The target is a bacterial rubredoxin-like domain-containing protein, and the binder is a 124-residue nanobody. The site spans strands, loops and a short helical stretch, mixing hydrophobic and charged side chains. Every structure and binding outcome here is an in silico prediction, not a measurement.

Target sequence: MDNKFRCKVCGYNYGDYVWGEDGKTPSFEICPCCGTTFGHEDVTIEGIQKKRRDWISGGGKWFVEKERPSNWTMEKQLNEAGIEI

Starting nanobody: QVQLVESGGSLVQPGGSLRLSCAASGRTAGHATIGWFRQAPGKEREFVAAIGLSAGRTNYADSAKGRFTLSRDNTKNTVYLQMNSLKPDDTAVYYCAARFGPPGRRTADYYHYWGQGTQVTVSS

Predicted starting complex, target first:
Amino acid sequence: MDNKFRCKVCGYNYGDYVWGEDGKTPSFEICPCCGTTFGHEDVTIEGIQKKRRDWISGGGKWFVEKERPSNWTMEKQLNEAGIEI
Amino acid sequence: QVQLVESGGSLVQPGGSLRLSCAASGRTAGHATIGWFRQAPGKEREFVAAIGLSAGRTNYADSAKGRFTLSRDNTKNTVYLQMNSLKPDDTAVYYCAARFGPPGRRTADYYHYWGQGTQVTVSS
Repeated sequence: MDNKFRCKVCGYNYGDYVWGEDGKTPSFEICPCCGTTFGHEDVTIEGIQKKRRDWISGGGKWFVEKERPSNWTMEKQLNEAGIEI
Repeated sequence: QVQLVESGGSLVQPGGSLRLSCAASGRTAGHATIGWFRQAPGKEREFVAAIGLSAGRTNYADSAKGRFTLSRDNTKNTVYLQMNSLKPDDTAVYYCAARFGPPGRRTADYYHYWGQGTQVTVSS
């Protein structure tokens, strides 16, 4: 349930289904945190891992900086999403 | 960046109809959620309705349900707000706004890109 609202790359809680209620229908919306388009970079495990590596190596920058919470850290978000590095 | 231009605001009589347009431009505009807000003099901005350009998800404020309808033309990245059965209480400046996120967020603070506004006046 909770994972269906989270970006598969960065773990951001998008607040609605990123791949539909069935987990198989991409929304083609953009994660405001890592900039992943749901249905493009996140189709395969390899794609998810590549986009994640690129995002982390770039410092975990936000696609929409104004959406970043003031006490946000990449490590806390990844941990809350159950994403191990 | 997303740039937004509203058009279509006018003077109409009670019971009349108007269609507002919001044209979105920018490399990522087609992935945005476009929301309509309105602000009457001396009042705070009020959420009216929102639609996601990619997935087509909608959210309507209670005051808009049954009278206002969102539609989109993705070839132009344009959202339309069809307003029917207009009342004097609908008089306001109407703003379109954009965010990258679902349309369920109704607070203006979640929208980071704003148009200039278009005046709608409903008066006899």

Residues are numbered sequentially along each chain, without an antibody numbering scheme. Mutations are always in the nanobody, and each design is compared with the baseline, the best design so far.

Q: In CDR3, Gly101 only grazes target Tyr14, and Tyr110 grazes target Glu67. How would predicted affinity compare with p.Gly101Asp+p.Tyr110Leu?

A: It is far lower, and no reliable pose emerges. Aspartate may crowd a spot suited to glycine, though the leucine could also contribute.

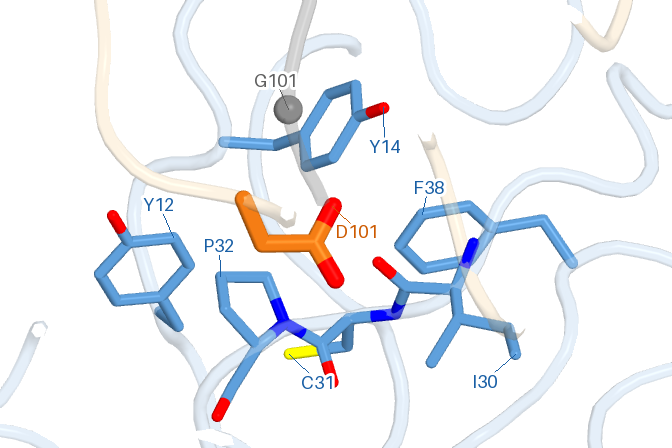
p.Gly101Asp overlaid on the earlier pose near target Tyr14, Ile30 and Pro32, with the old side chain gray, the new one orange and target residues blue. Here and below, any dashes link polar atoms that lie close in one sampled model; the text counts only contacts that most of the models share.

Q: Thr28 in CDR1 rests on target Ile30 and Phe63, while Ser54 in CDR2 lies against target Phe28 and hydrogen-bonds to its backbone. Is p.Thr28Asn+p.Ser54Ala expected to bind worse?

A: No, better, and it becomes the baseline. Asn28 keeps only Ile30, and Ala54 touches Phe28 without the hydrogen bond. A methyl group may suit that aromatic neighbor, but the contacts don't readily explain the gain.

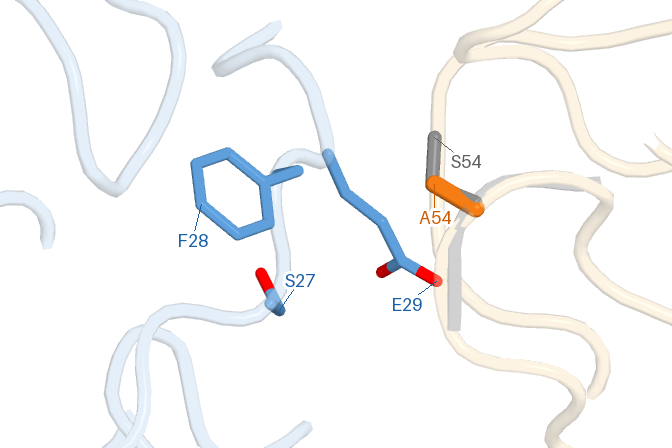
p.Ser54Ala beside target Ser27, Phe28 and Glu29.

Q: Asn28 touches target Ile30. Arg57 in CDR2 lies against target Asp16, forms salt bridges with Asp16 and Glu29, and hydrogen-bonds to the Tyr17 backbone. True or false: p.Asn28Thr+p.Arg57Lys strengthens predicted binding.

A: False, it weakens. Thr28 contacts target Phe63, and Ala54 picks up Glu29, but Lys57 holds only Asp16. Lysine's single amine probably cannot serve as many partners as arginine's broad guanidinium group.

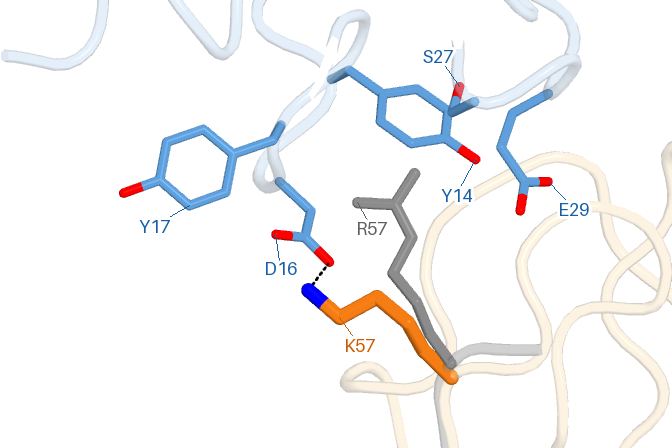
p.Arg57Lys near target Asp16, Tyr17 and Glu29.

Q: Arg57 links target Asp16, Tyr17 and Glu29, and Pro102 in CDR3 sits on target Tyr14 and Asp16. Is p.Arg57His+p.Pro102Met predicted to be an improvement?

A: No, it is a large step backward, with no convincing pose. Histidine is shorter than arginine and mostly uncharged, while methionine lacks proline's rigidity, so both contact points may suffer.

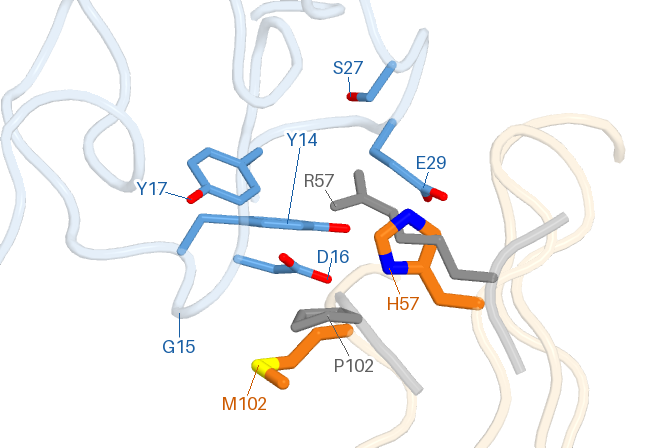
p.Arg57His+p.Pro102Met near target Tyr14, Asp16, Tyr17 and Glu29.

Q: Gly52 in CDR2 brushes target Glu29, and Arg99 in CDR3 forms a salt bridge with target Glu67. Does p.Gly52Ala+p.Arg99Tyr do anything to modelled binding?

A: Yes, it weakens it. Ala52 presses against Glu29, and Tyr99 hardly reaches Glu67, which pairs with the nanobody's Arg105 instead. Gly101 gains a backbone hydrogen bond to target Tyr14, but Arg57 loses its bond to target Tyr17. The added methyl may disturb CDR2, though the tyrosine could also be responsible.

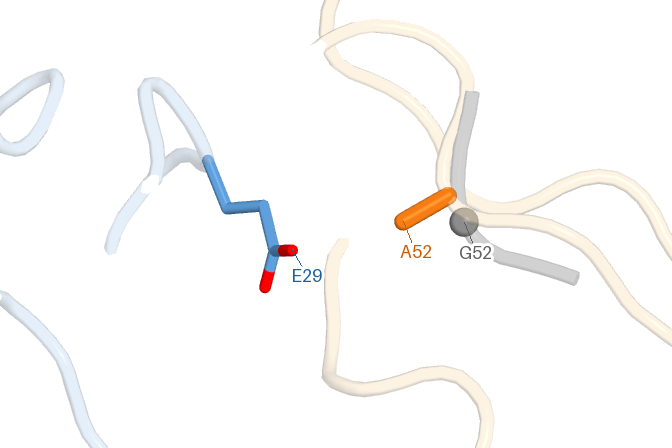
p.Gly52Ala beside target Glu29.

Q: Ala54 touches target Phe28, and Phe100 in CDR3 nestles against target Ile30, Phe63 and Val64. What happens to predicted affinity with p.Ala54Asn+p.Phe100Gly?

A: It falls sharply, leaving no dependable pose. Stripping the ring from that hydrophobic patch is the likeliest cause, although Asn54 may add to the damage.

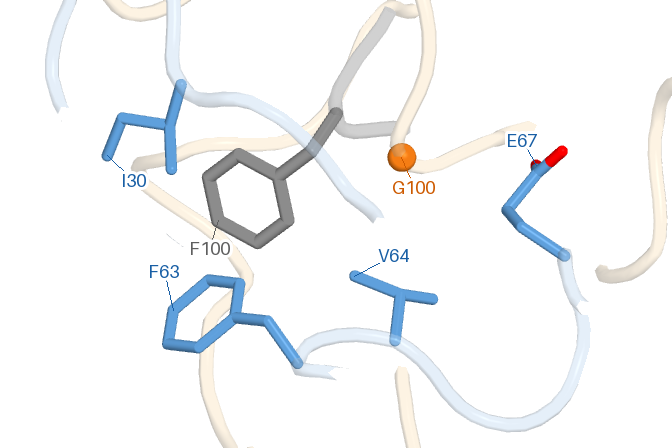
p.Phe100Gly near target Ile30, Phe63 and Val64.

Q: With Phe100 on that same patch and Pro102 on target Tyr14 and Asp16, imagine p.Phe100Tyr+p.Pro102Arg. How would its computed affinity compare?

A: It is much lower. Tyr100 keeps all three hydrophobic partners. Arg102 touches target Tyr14 and Gly15 and makes a backbone hydrogen bond to Tyr14, but leaves Asp16. A hydroxyl in greasy surroundings or a loop loosened by losing proline could explain the drop.

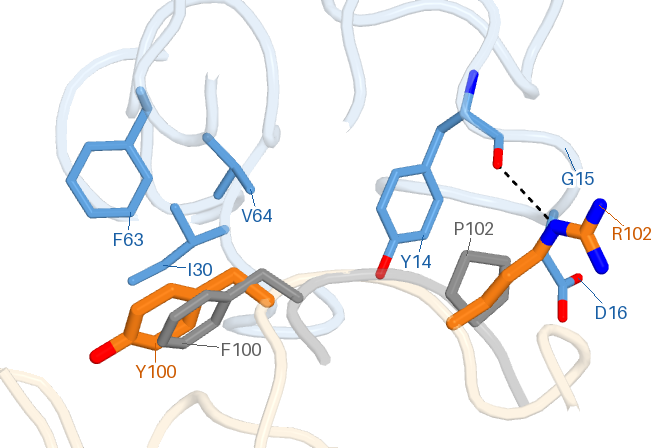
p.Phe100Tyr+p.Pro102Arg near target Tyr14, Gly15, Ile30, Phe63 and Val64.

Q: Gly52 skims target Glu29, and Ala54 rests on target Phe28. Is p.Gly52Asp+p.Ala54Ser predicted to bind worse?

A: Yes, far worse, and the model finds no trustworthy pose. The starting design accommodates Ser54, so suspicion falls on Asp52, which would put bulk and negative charge beside Glu29.

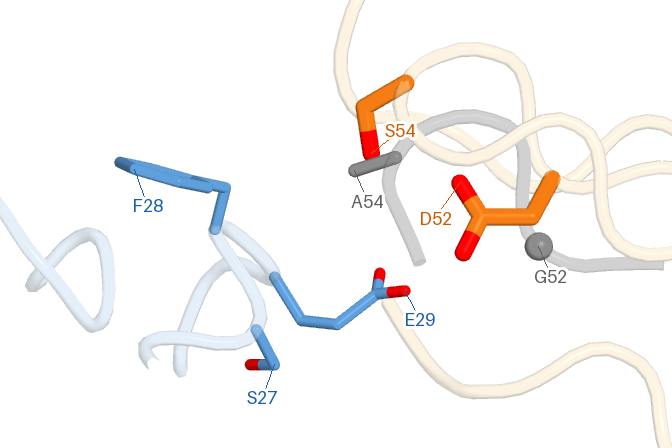
p.Gly52Asp+p.Ala54Ser beside target Ser27, Phe28 and Glu29.

Q: Neither Ala32 in CDR1 nor Gly104 in CDR3 touches the target consistently. True or false: p.Ala32Val+p.Gly104Ser strengthens predicted binding.

A: True, and this becomes the baseline. Neither new residue makes a steady contact, so the interface offers no explanation. The mutations may help the loops hold their shape.

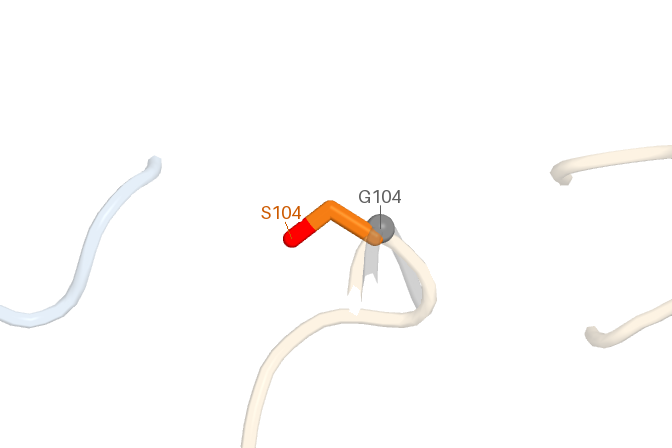
p.Gly104Ser, with no target residue close enough to draw.

Q: Arg57 holds target Asp16, Tyr17 and Glu29, while His112 in CDR3 touches target Val64 and hydrogen-bonds to Glu67. Is p.Arg57Lys+p.His112Arg predicted to improve on the baseline?

A: No, it is a big setback. Lys57 keeps just the Asp16 salt bridge, and Arg112 finds no lasting partner. Ala55 gains a backbone hydrogen bond to target Glu29, apparently too little to compensate. Positive charge alone does not seem sufficient here.

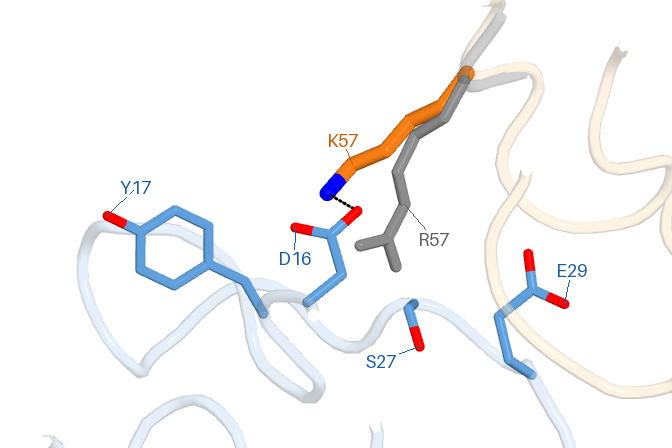
p.Arg57Lys near target Asp16, Tyr17, Ser27 and Glu29.

Q: Ala55 in CDR2 lightly brushes target Ser27 and Glu29, and Phe100 sits on target Ile30, Phe63 and Val64. Does p.Ala55Leu+p.Phe100Tyr change predicted binding?

A: Yes, it weakens it greatly. Leu55 leans on Ser27 and Tyr100 retains the ring's partners, so the contacts reveal little. A second poor result with Tyr100 suggests its hydroxyl is unwelcome, though it is never tested alone.

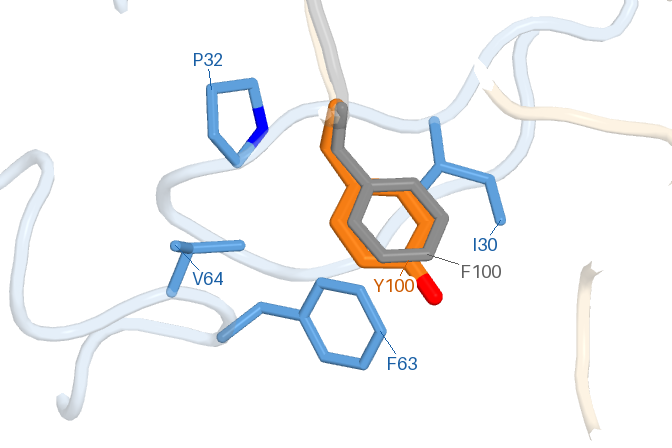
p.Phe100Tyr among target Ile30, Pro32, Phe63 and Val64.

Q: His31 in CDR1 hydrogen-bonds to the target's Phe28 backbone and touches its Ile30, while Tyr110 grazes target Glu67. What happens to expected affinity with p.His31Ile+p.Tyr110His?

A: It drops steeply, with no credible pose. Isoleucine's side chain cannot hydrogen-bond to the target strand, which plausibly matters more than the swap at the lightly engaged position 110.

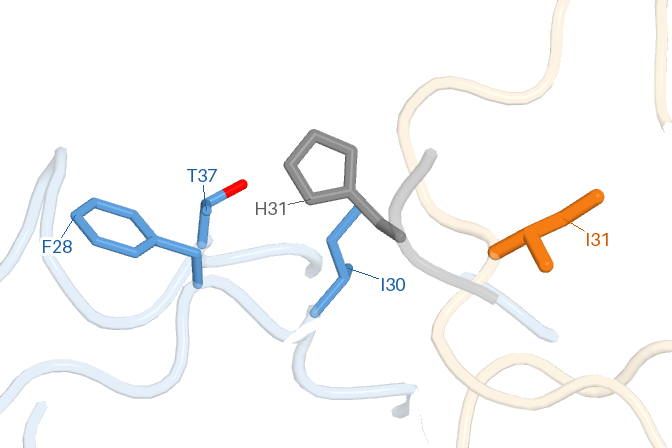
p.His31Ile overlaid on the earlier pose near target Phe28, Ile30 and Thr37.

Q: Arg99 pairs with target Glu67, which Tyr110 only just reaches. How would predicted affinity compare with p.Arg99Gly+p.Tyr110Ile?

A: It is higher, making this the baseline. Gly99 has no steady contact, and Ile110 still only grazes Glu67. Elsewhere, Gly101 gains a backbone hydrogen bond to target Tyr14 and Ser104 bonds to target Asp16, while Arg57 stops resting against Asp16 but keeps its salt bridges. Smaller side chains may let CDR3 settle into a fit worth more than the lost charge pair.

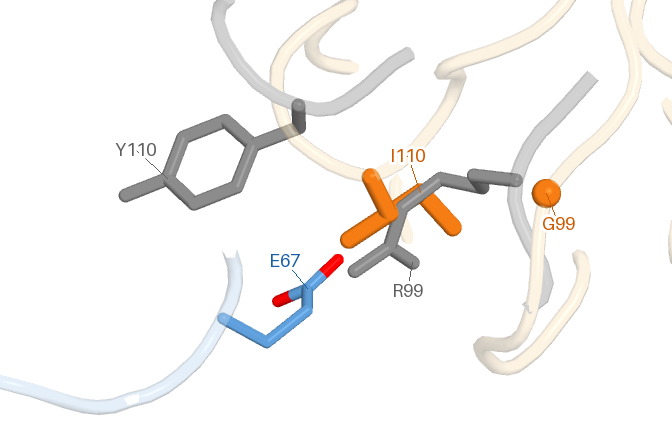
p.Arg99Gly+p.Tyr110Ile near target Glu67.

Q: Pro102 rests on target Tyr14 and Asp16, and His112 now touches target Lys66 while hydrogen-bonding to Glu67. Is p.Pro102Val+p.His112Asp expected to bind worse?

A: Yes, much worse. Val102 keeps proline's partners, Asp112 forms a salt bridge with Lys66, and Arg105 forms one with Glu67. Ala55 and Arg57 add packing on target Glu29 and Asp16, respectively. However, the hydrogen bonds from positions 104 and 112 disappear. CDR3 may shift without proline, and aspartate may sit poorly near Glu67.

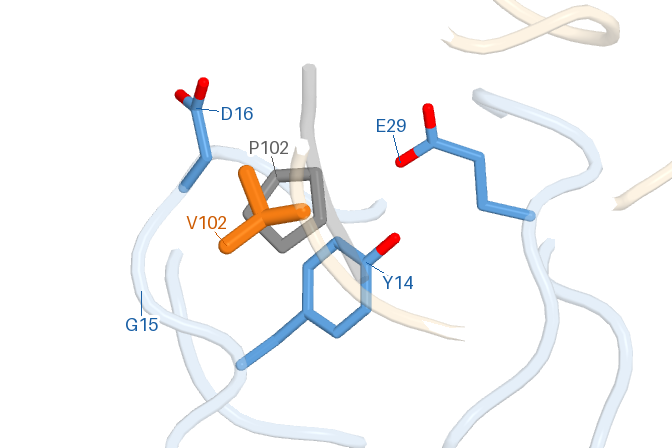
p.Pro102Val near target Tyr14, Gly15 and Asp16.

Q: Gly101 hydrogen-bonds through its backbone to target Tyr14, and Pro102 lies on Tyr14 and Asp16. True or false: p.Gly101Arg+p.Pro102Asn strengthens modelled binding.

A: False, it becomes far weaker. Arg101 hydrogen-bonds to target Tyr12, touches Pro32 and pairs with Glu67. Asn102 keeps proline's partners and adds hydrogen bonds to Tyr14. These richer contacts don't explain the loss; perhaps the glycine-proline pair supplies a loop shape that the replacements cannot.

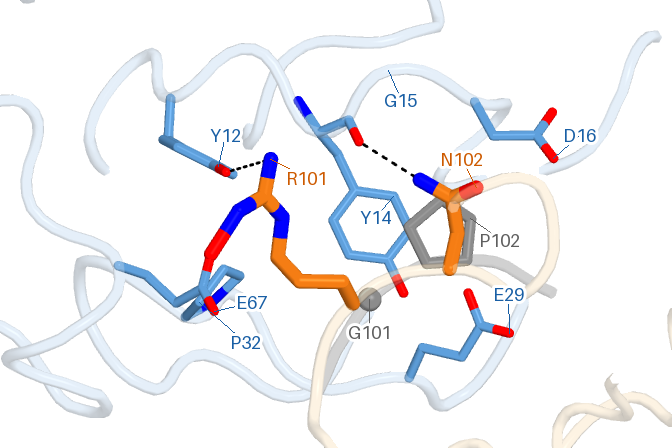
p.Gly101Arg+p.Pro102Asn near target Tyr12, Tyr14, Asp16, Pro32 and Glu67.

Q: Phe100 covers target Ile30, Phe63 and Val64, and Ile110 skims target Glu67. Is p.Phe100Ile+p.Ile110His a predicted improvement?

A: No, it is a step backward. Ile100 keeps Ile30 and Val64 but trades Phe63 for target Pro32. His110 hydrogen-bonds to Glu67, and Arg105 engages target Tyr12 and Glu67, yet Gly101 and Ser104 lose their hydrogen bonds. Isoleucine may be only a partial substitute for the ring, or either mutation may reposition CDR3.

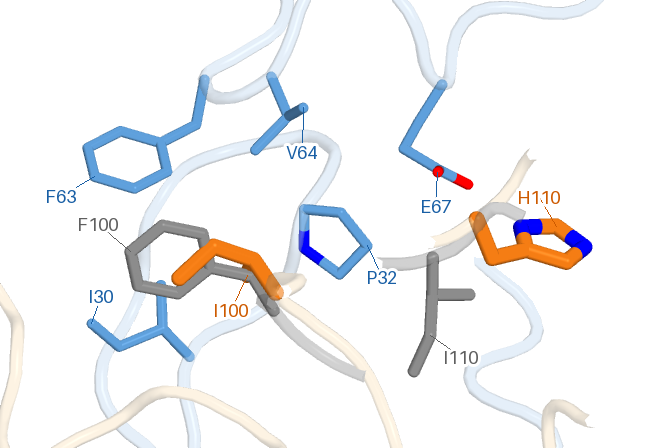
p.Phe100Ile+p.Ile110His near target Ile30, Pro32, Phe63, Val64 and Glu67.

The best design carries p.Thr28Asn+p.Ala32Val+p.Ser54Ala+p.Arg99Gly+p.Gly104Ser+p.Tyr110Ile. It is predicted to bind far better than the starting nanobody, with a confidently modelled interface.

Final nanobody: QVQLVESGGSLVQPGGSLRLSCAASGRNAGHVTIGWFRQAPGKEREFVAAIGLAAGRTNYADSAKGRFTLSRDNTKNTVYLQMNSLKPDDTAVYYCAAGFGPPSRRTADIYHYWGQGTQVTVSS

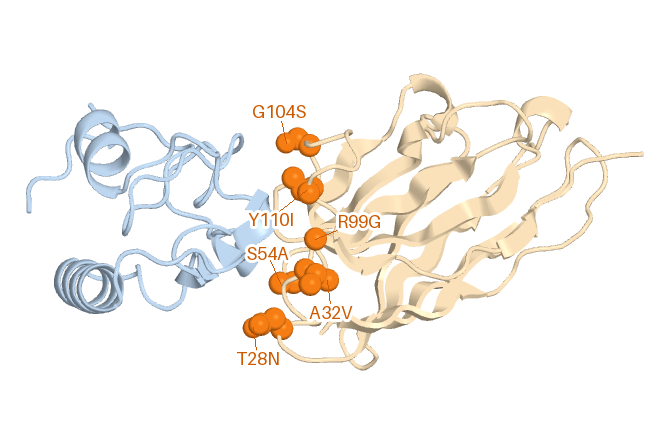
The final complex, with the target pale blue, the nanobody pale orange and side chains that differ from the start as orange spheres.

So what does this target want? Mutations come in pairs, so individual roles remain inferences. The predictions favor Phe100 on the target's Ile30, Phe63 and Val64 patch, and Arg57 spanning target Asp16, Glu29 and the Tyr17 backbone. They favor histidines that both pack and hydrogen-bond: His31 at target Phe28 and Ile30, and His112 at target Lys66 and Glu67. In CDR3, they prefer Gly101 and Pro102 against target Tyr14 and Ser104 beside target Asp16, with Gly99 and Ile110 in place of larger residues. In CDR2, small side chains at 52, 54 and 55 fare best.

The predictions argue against acidic residues at 52, 101 or 112, a hydroxyl on the ring at 100, and replacing Arg57 or Pro102. Extra salt bridges are no guarantee either, since preserving the fit of the loops appears to matter more.